Side-chain replacements in a minibinder against a RelE/ParE family toxin

The target is a RelE/ParE family toxin from a type II toxin-antitoxin system: MKVIALPEVREYLMELIQILYKKEYFGFEENAQKYVEELIFDIKNNLPLKLNKPAPPYFDRYGKKMLYATFRKNKATQWYVFFNVYQKDGEMIFIIRYISNNHVTAQYL

The starting design is a 90-residue minibinder: NDEDDNPDKPFDLETLLRILRKMRLLTRAAVRFLDRQGPDMSFEAFLAAAERNAGTPDGRLLVELAPRLSERSAERAFEFAAAIARRRAQ

The site spans two target helices and a neighboring strand. Its nonpolar side chains, including Val3, Met14, Ile17, Ile40 and Phe41, lie among charged ones such as Arg10, Glu11, Glu15, Glu37 and Lys44. Binder Phe11 and Leu13 form backbone hydrogen bonds with Ala5 and Val3 of the target strand. The binder's first helix lies across both target helices, while its fourth follows the target from Glu11 to Glu29. All structures and effects on binding described here are computed, and none has been checked by experiment.

The first round, Leu17Val/Arg28Glu, is predicted to bind worse than the starting design. In the binder's first helix, Leu17 rests against target Glu37, Ile40, Phe41 and Lys44, whereas the shorter valine reaches only Ile40. Position 28 makes little contact either way, but turns acidic near target Glu30. Lost packing is a plausible cause, although the two replacements cannot be separated.

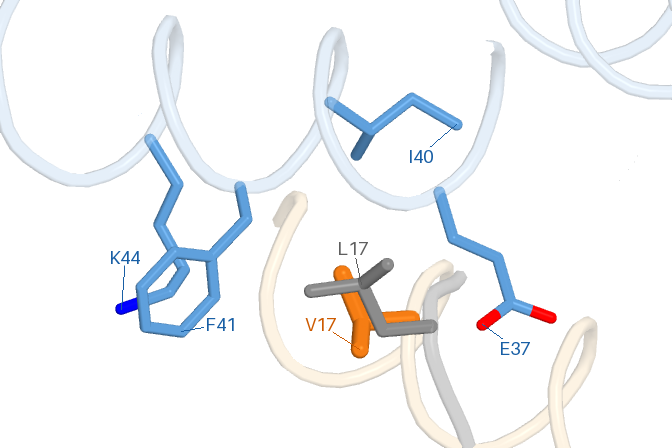
Binder Leu17Val beside target Glu37, Ile40, Phe41 and Lys44, with the old side chain in gray, the new one in orange and target residues in blue. Each close-up shows one of several predicted models, with close polar atoms joined by dashes; a bond that most other predictions lack is treated as absent in the text.

Arg76Lys leaves predicted affinity about the same. From the fourth helix, lysine keeps arginine's salt bridges to target Glu11 and Glu15 and its contact with Met14, suggesting that either long, positive side chain suits this acidic patch. Replacements that merely tie are not carried forward, so the starting design remains the current lead.

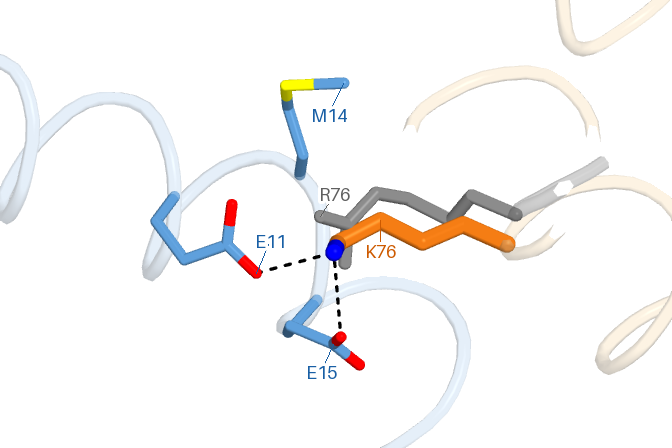
Binder Arg76Lys with target Glu11, Met14 and Glu15.

Ser73Glu, in the same helix, is predicted to be harmless. Serine only grazes target Arg10 and Met14, and glutamate only Met14. The salt bridge from binder Asp5 to target Arg10 disappears at no evident cost.

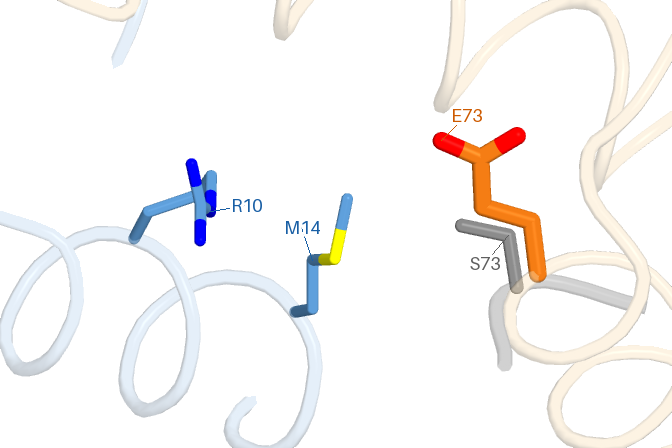
Binder Ser73Glu near target Arg10 and Met14.

Lys9Met/Ile84Arg comes out behind in the prediction. Binder loop position 9 stays at the fringe of the interface. In the fourth helix, Ile84 lies against target Tyr21 and Glu29, while arginine meets Phe28 and Glu29, and binder Phe80 also loses touch with Tyr21. Uncovering that ring may outweigh a new salt bridge from binder Arg87 to target Glu29, though neither replacement is tested alone.

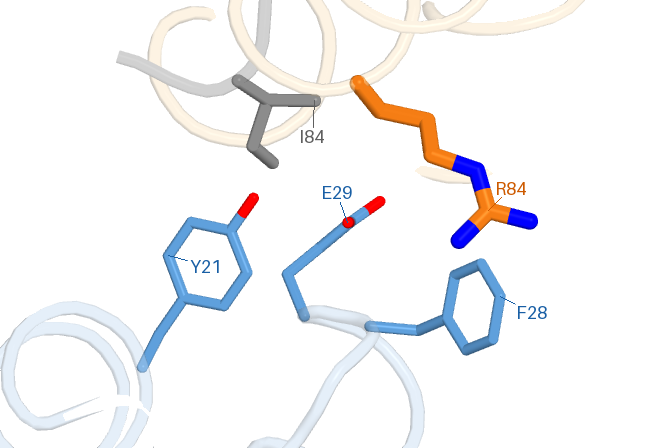
Binder Ile84Arg with target Tyr21, Phe28 and Glu29.

Leu20Asn/Ile84Tyr is a poorer predicted binder. Leu20, in the first helix, contacts target Met14 and makes a backbone hydrogen bond to Gln33. Asparagine only brushes Met14, Ile17 and Ile40, nonpolar target residues that offer little to an amide. Tyrosine at binder position 84 trades target Tyr21 for Phe28, as arginine does. Either change could be responsible.

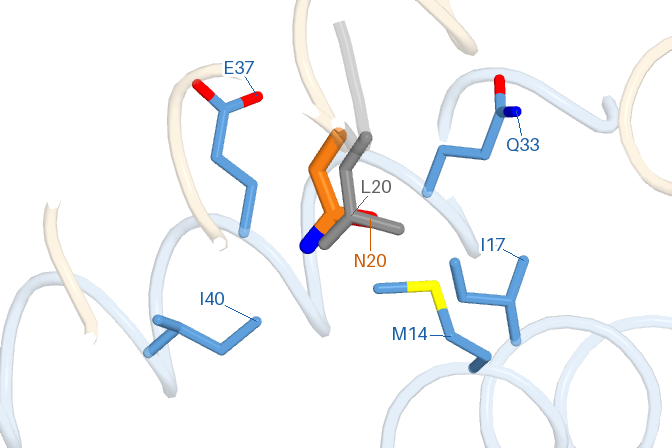
Binder Leu20Asn among target Met14, Ile17, Gln33, Glu37 and Ile40.

With Glu14Trp, predicted binding is essentially unchanged. This first-helix position gives up a salt bridge to target Lys44 and sets an indole against target Phe41. The aromatic contact may compensate for the lost charge pair, or neither may matter much.

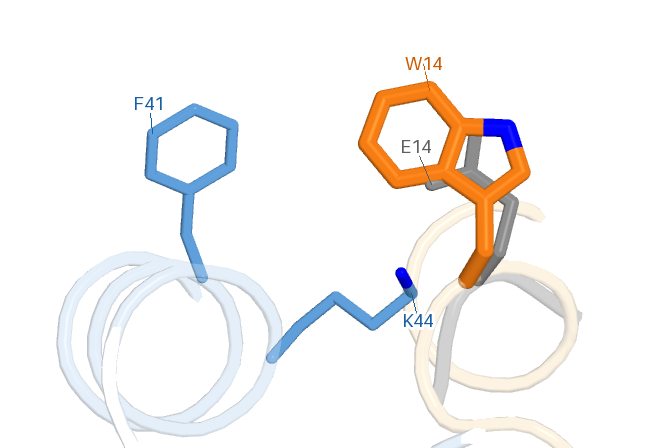
Binder Glu14Trp beside target Phe41 and Lys44.

Phe11Trp is predicted to bind better and becomes the current lead. This loop residue keeps its backbone hydrogen bond to target Ala5 and its contact with Arg10, and the larger ring also reaches Met14. Binder Pro7 and Lys9 gain backbone hydrogen bonds to target Arg10, while binder Asp5 loses its salt bridge. The benefit could come from the added packing or from the adjusted loop.

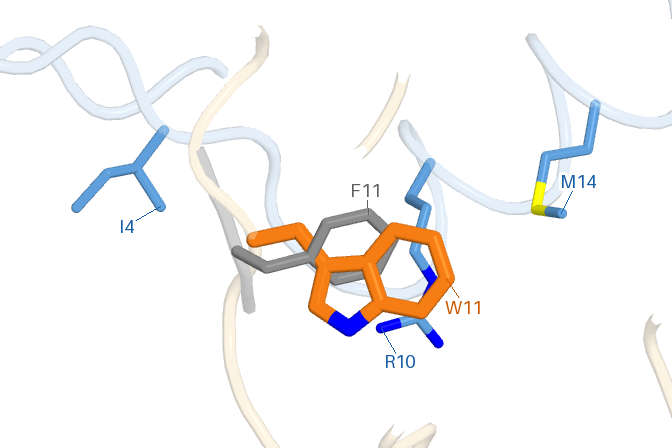
Binder Phe11Trp with target Ile4, Arg10 and Met14.

Ala83Met comes out level with the current lead in the prediction. Alanine scarcely reaches the target from the fourth helix, whereas methionine extends over target Gln18, Tyr21 and Lys22. Elsewhere, binder Glu14 loses its salt bridge to target Lys44, which may offset the added contact.

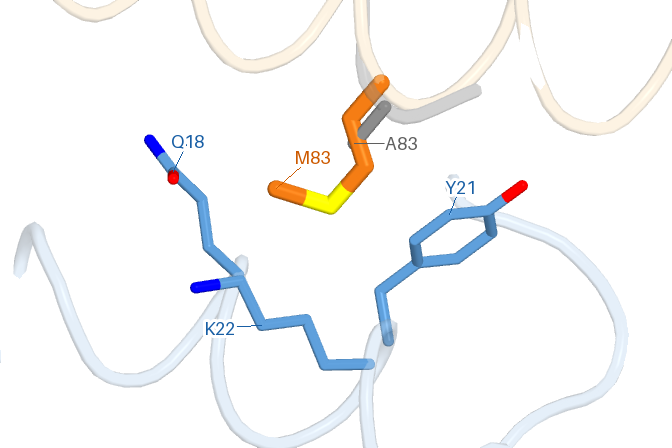
Binder Ala83Met with target Gln18, Tyr21 and Lys22.

For Asp12Pro/Arg72Met, predicted affinity is far lower. In the current lead, loop residue Asp12 only skims target Val3 and Ile4, and Arg72 in the fourth helix has no consistent partner. The variant cannot be placed reliably on the target, so contacts do not explain the loss. Proline might distort the backbone between binder residues 11 and 13, which pair with the target strand, but removing a positive charge near target Glu11 may also contribute.

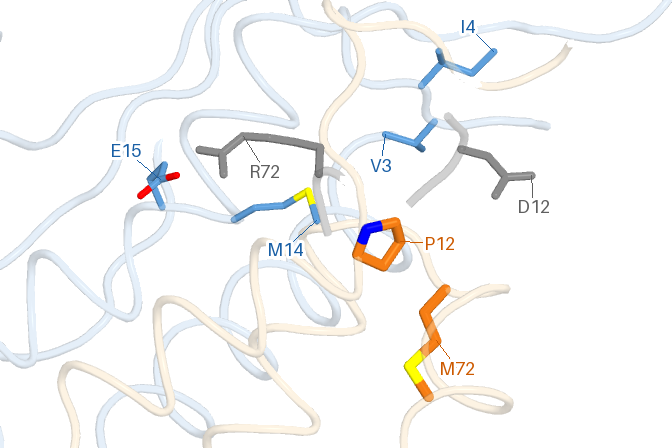
Binder Asp12Pro/Arg72Met, overlaid on the earlier design's pose, with target Val3, Ile4, Met14 and Glu15.

Trp11Ile comes out ahead in the prediction and is carried forward. Isoleucine retains the backbone bond to target Ala5 and the contact with Arg10, but does not reach Met14. The loop exchanges its backbone bonds to target Arg10 for the earlier salt bridge from binder Asp5. Neither an aromatic ring nor the reach to Met14 therefore seems necessary. A beta-branched residue may favor the extended backbone needed for strand pairing, although contacts alone do not explain the order of the three residues tried.

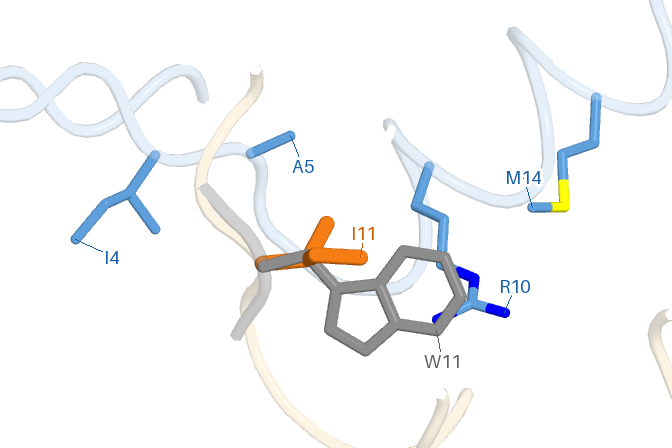
Binder Trp11Ile with target Ile4, Ala5, Arg10 and Met14.

Leu13Glu is predicted to be very harmful. At the start of the first helix, binder Leu13 nestles among target Val3, Ile40, Ile43 and Lys44. Glutamate keeps the backbone bond to Val3 and most of these neighbors, losing Ile43. The likely penalty is the removal of water from a carboxylate in a largely nonpolar pocket.

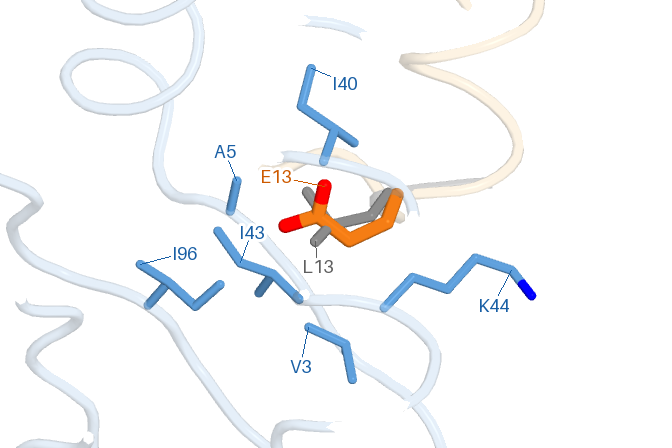
Binder Leu13Glu among target Val3, Ala5, Ile40, Ile43, Lys44 and Ile96.

Leu16Ile makes little difference to predicted binding. Leucine in this first-helix position touches target Met14 and Ile40, while its isomer leans on Arg10. The site appears to tolerate this change of nonpolar shape, perhaps because binder Ile19 takes up contact with target Met14.

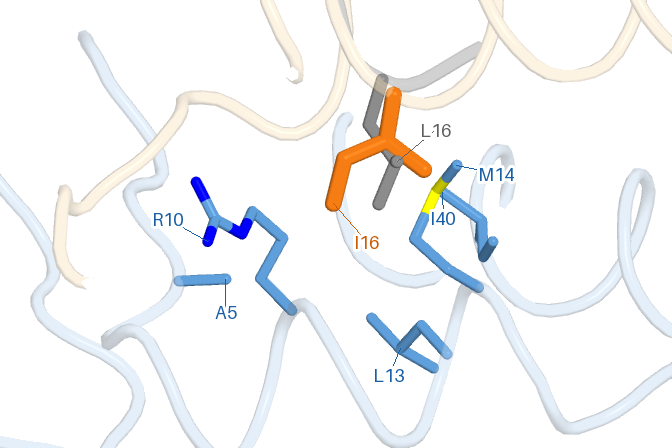
Binder Leu16Ile with target Ala5, Arg10, Leu13, Met14 and Ile40.

Leu20Lys is a far poorer predicted binder. The leucine of the current lead lies against target Met14 and Glu37, but the lysine variant has no dependable modeled arrangement. Although Glu37 is a potential charge partner, the nearby nonpolar surface probably makes this a costly place for an ammonium group.

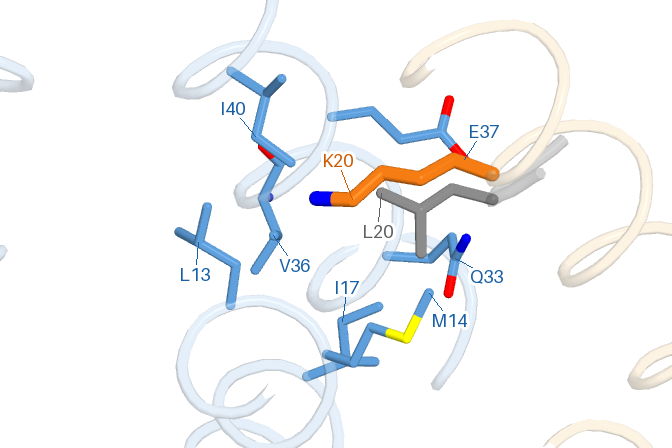
Binder Leu20Lys, overlaid on the earlier design's pose, with target residues including Met14, Ile17, Val36, Glu37 and Ile40.

Leu13Gln is predicted to bind much worse. The position of the binder becomes uncertain, leaving no trustworthy contacts to compare with leucine's. Since glutamine is neutral, charge alone cannot account for both losses at this position, and the pocket lined by target Val3, Ile40 and Ile43 seems to need a hydrophobic occupant.

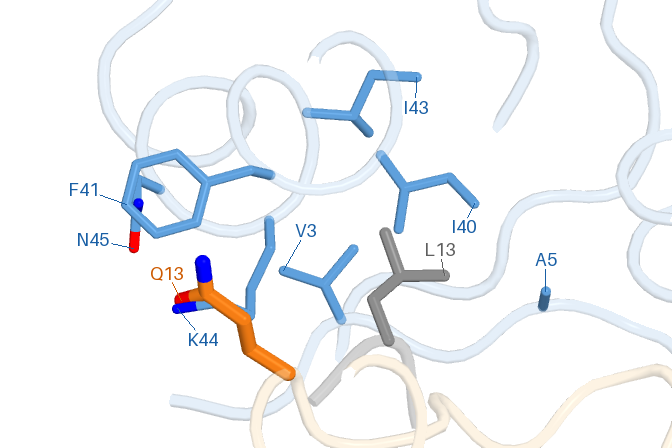
Binder Leu13Gln, overlaid on the earlier design's pose, with target residues including Val3, Ile40, Ile43 and Lys44.

Arg87Phe is neutral in the prediction. Arginine, late in the fourth helix, lies against target Tyr21, whereas phenylalanine hardly meets it. No substantial aromatic pairing develops, and the original contact appears dispensable.

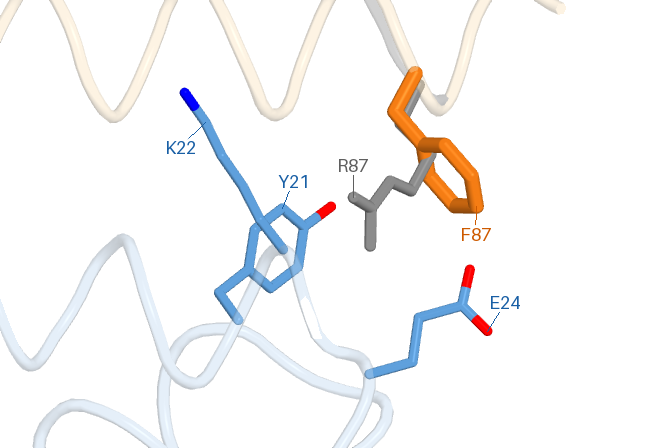
Binder Arg87Phe near target Tyr21, Lys22 and Glu24.

Pro7Glu/Arg28Ala is predicted to bind about as well as the current lead. The new glutamate in the binder loop forms a salt bridge with target Arg10, while the alanine removes the one that binder Arg28 makes in the lead with target Glu30. The effects may cancel, or both pairs may be worth little at the rim, where water competes for charges.

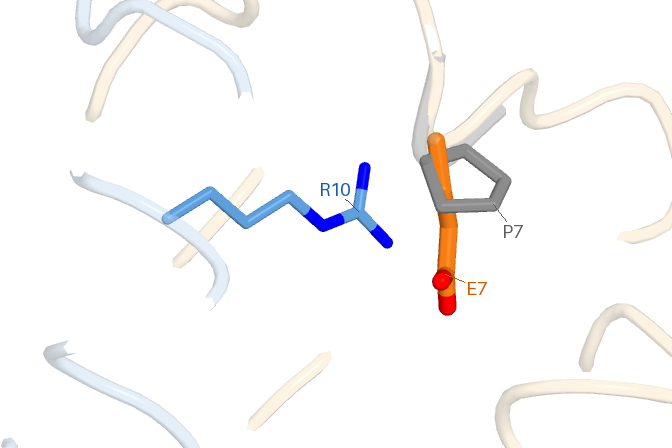
Binder Pro7Glu beside target Arg10.

Leu20Ala/Ala83Met has higher predicted affinity and becomes the current lead. Alanine keeps only a glancing contact with target Met14 and Glu37, while methionine again covers target Gln18, Tyr21 and Lys22. Binder Arg24 gains packing against target Lys34 and Glu37, and binder Leu16 against target Arg10. A small nonpolar residue at position 20 may let the first helix settle without introducing the polarity of asparagine or lysine. Ala83Met alone is neutral on an earlier lead, which points to the alanine or to the combination, but Leu20Ala is never tested by itself.

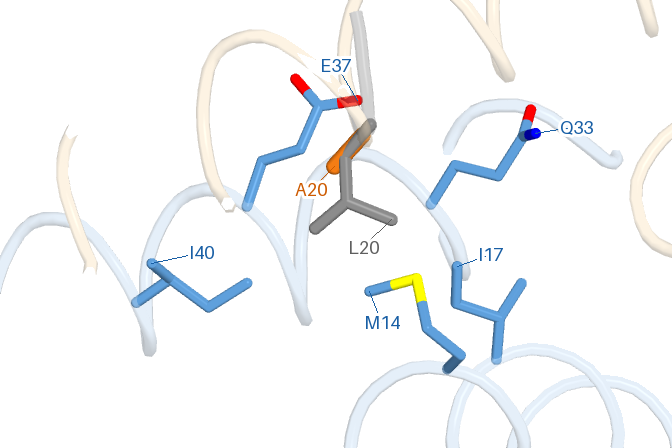
Binder Leu20Ala among target Met14, Ile17, Gln33, Glu37 and Ile40.

The best design overall carries Phe11Ile/Leu20Ala/Ala83Met and is predicted to bind far better than the start, with a confidently modeled interface: NDEDDNPDKPIDLETLLRIARKMRLLTRAAVRFLDRQGPDMSFEAFLAAAERNAGTPDGRLLVELAPRLSERSAERAFEFAAMIARRRAQ

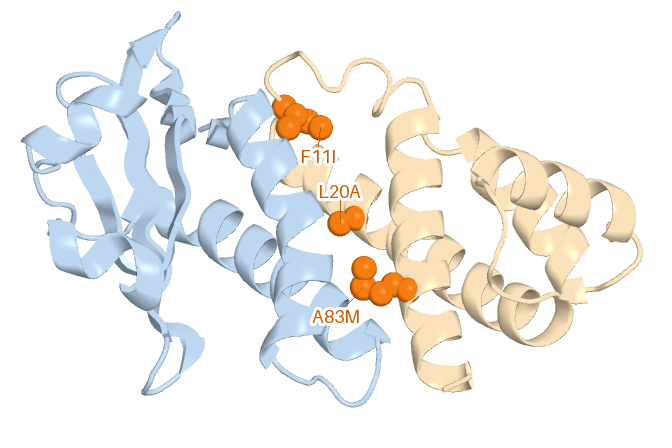
The whole final complex, with the target in pale blue, the binder in pale orange and side chains that differ from the start as orange spheres.

For this target, the predictions favor a binder whose residues 11 and 13 pair through their backbones with the target strand. Isoleucine is the best residue tried at 11, and leucine at 13 fills the pocket beside target Val3, Ile40 and Ile43. The first helix continues this nonpolar face with leucine or isoleucine at 16 and, on the evidence of paired replacements, leucine at 17 and alanine at 20, the latter accompanied by methionine at 83. In the fourth helix, arginine or lysine at 76 meets target Glu11 and Glu15, while binder Phe80, Met83 and Ile84 gather around target Tyr21.

The predictions most clearly disfavor polar or charged side chains at binder position 13 and lysine at 20. Proline at 12, valine at 17, asparagine at 20 and arginine or tyrosine at 84 are also suspect, though each appears only alongside another replacement. Binder positions 14, 73 and 87 accept the changes tried, and exchanging salt bridges at the rim brings no predicted gain.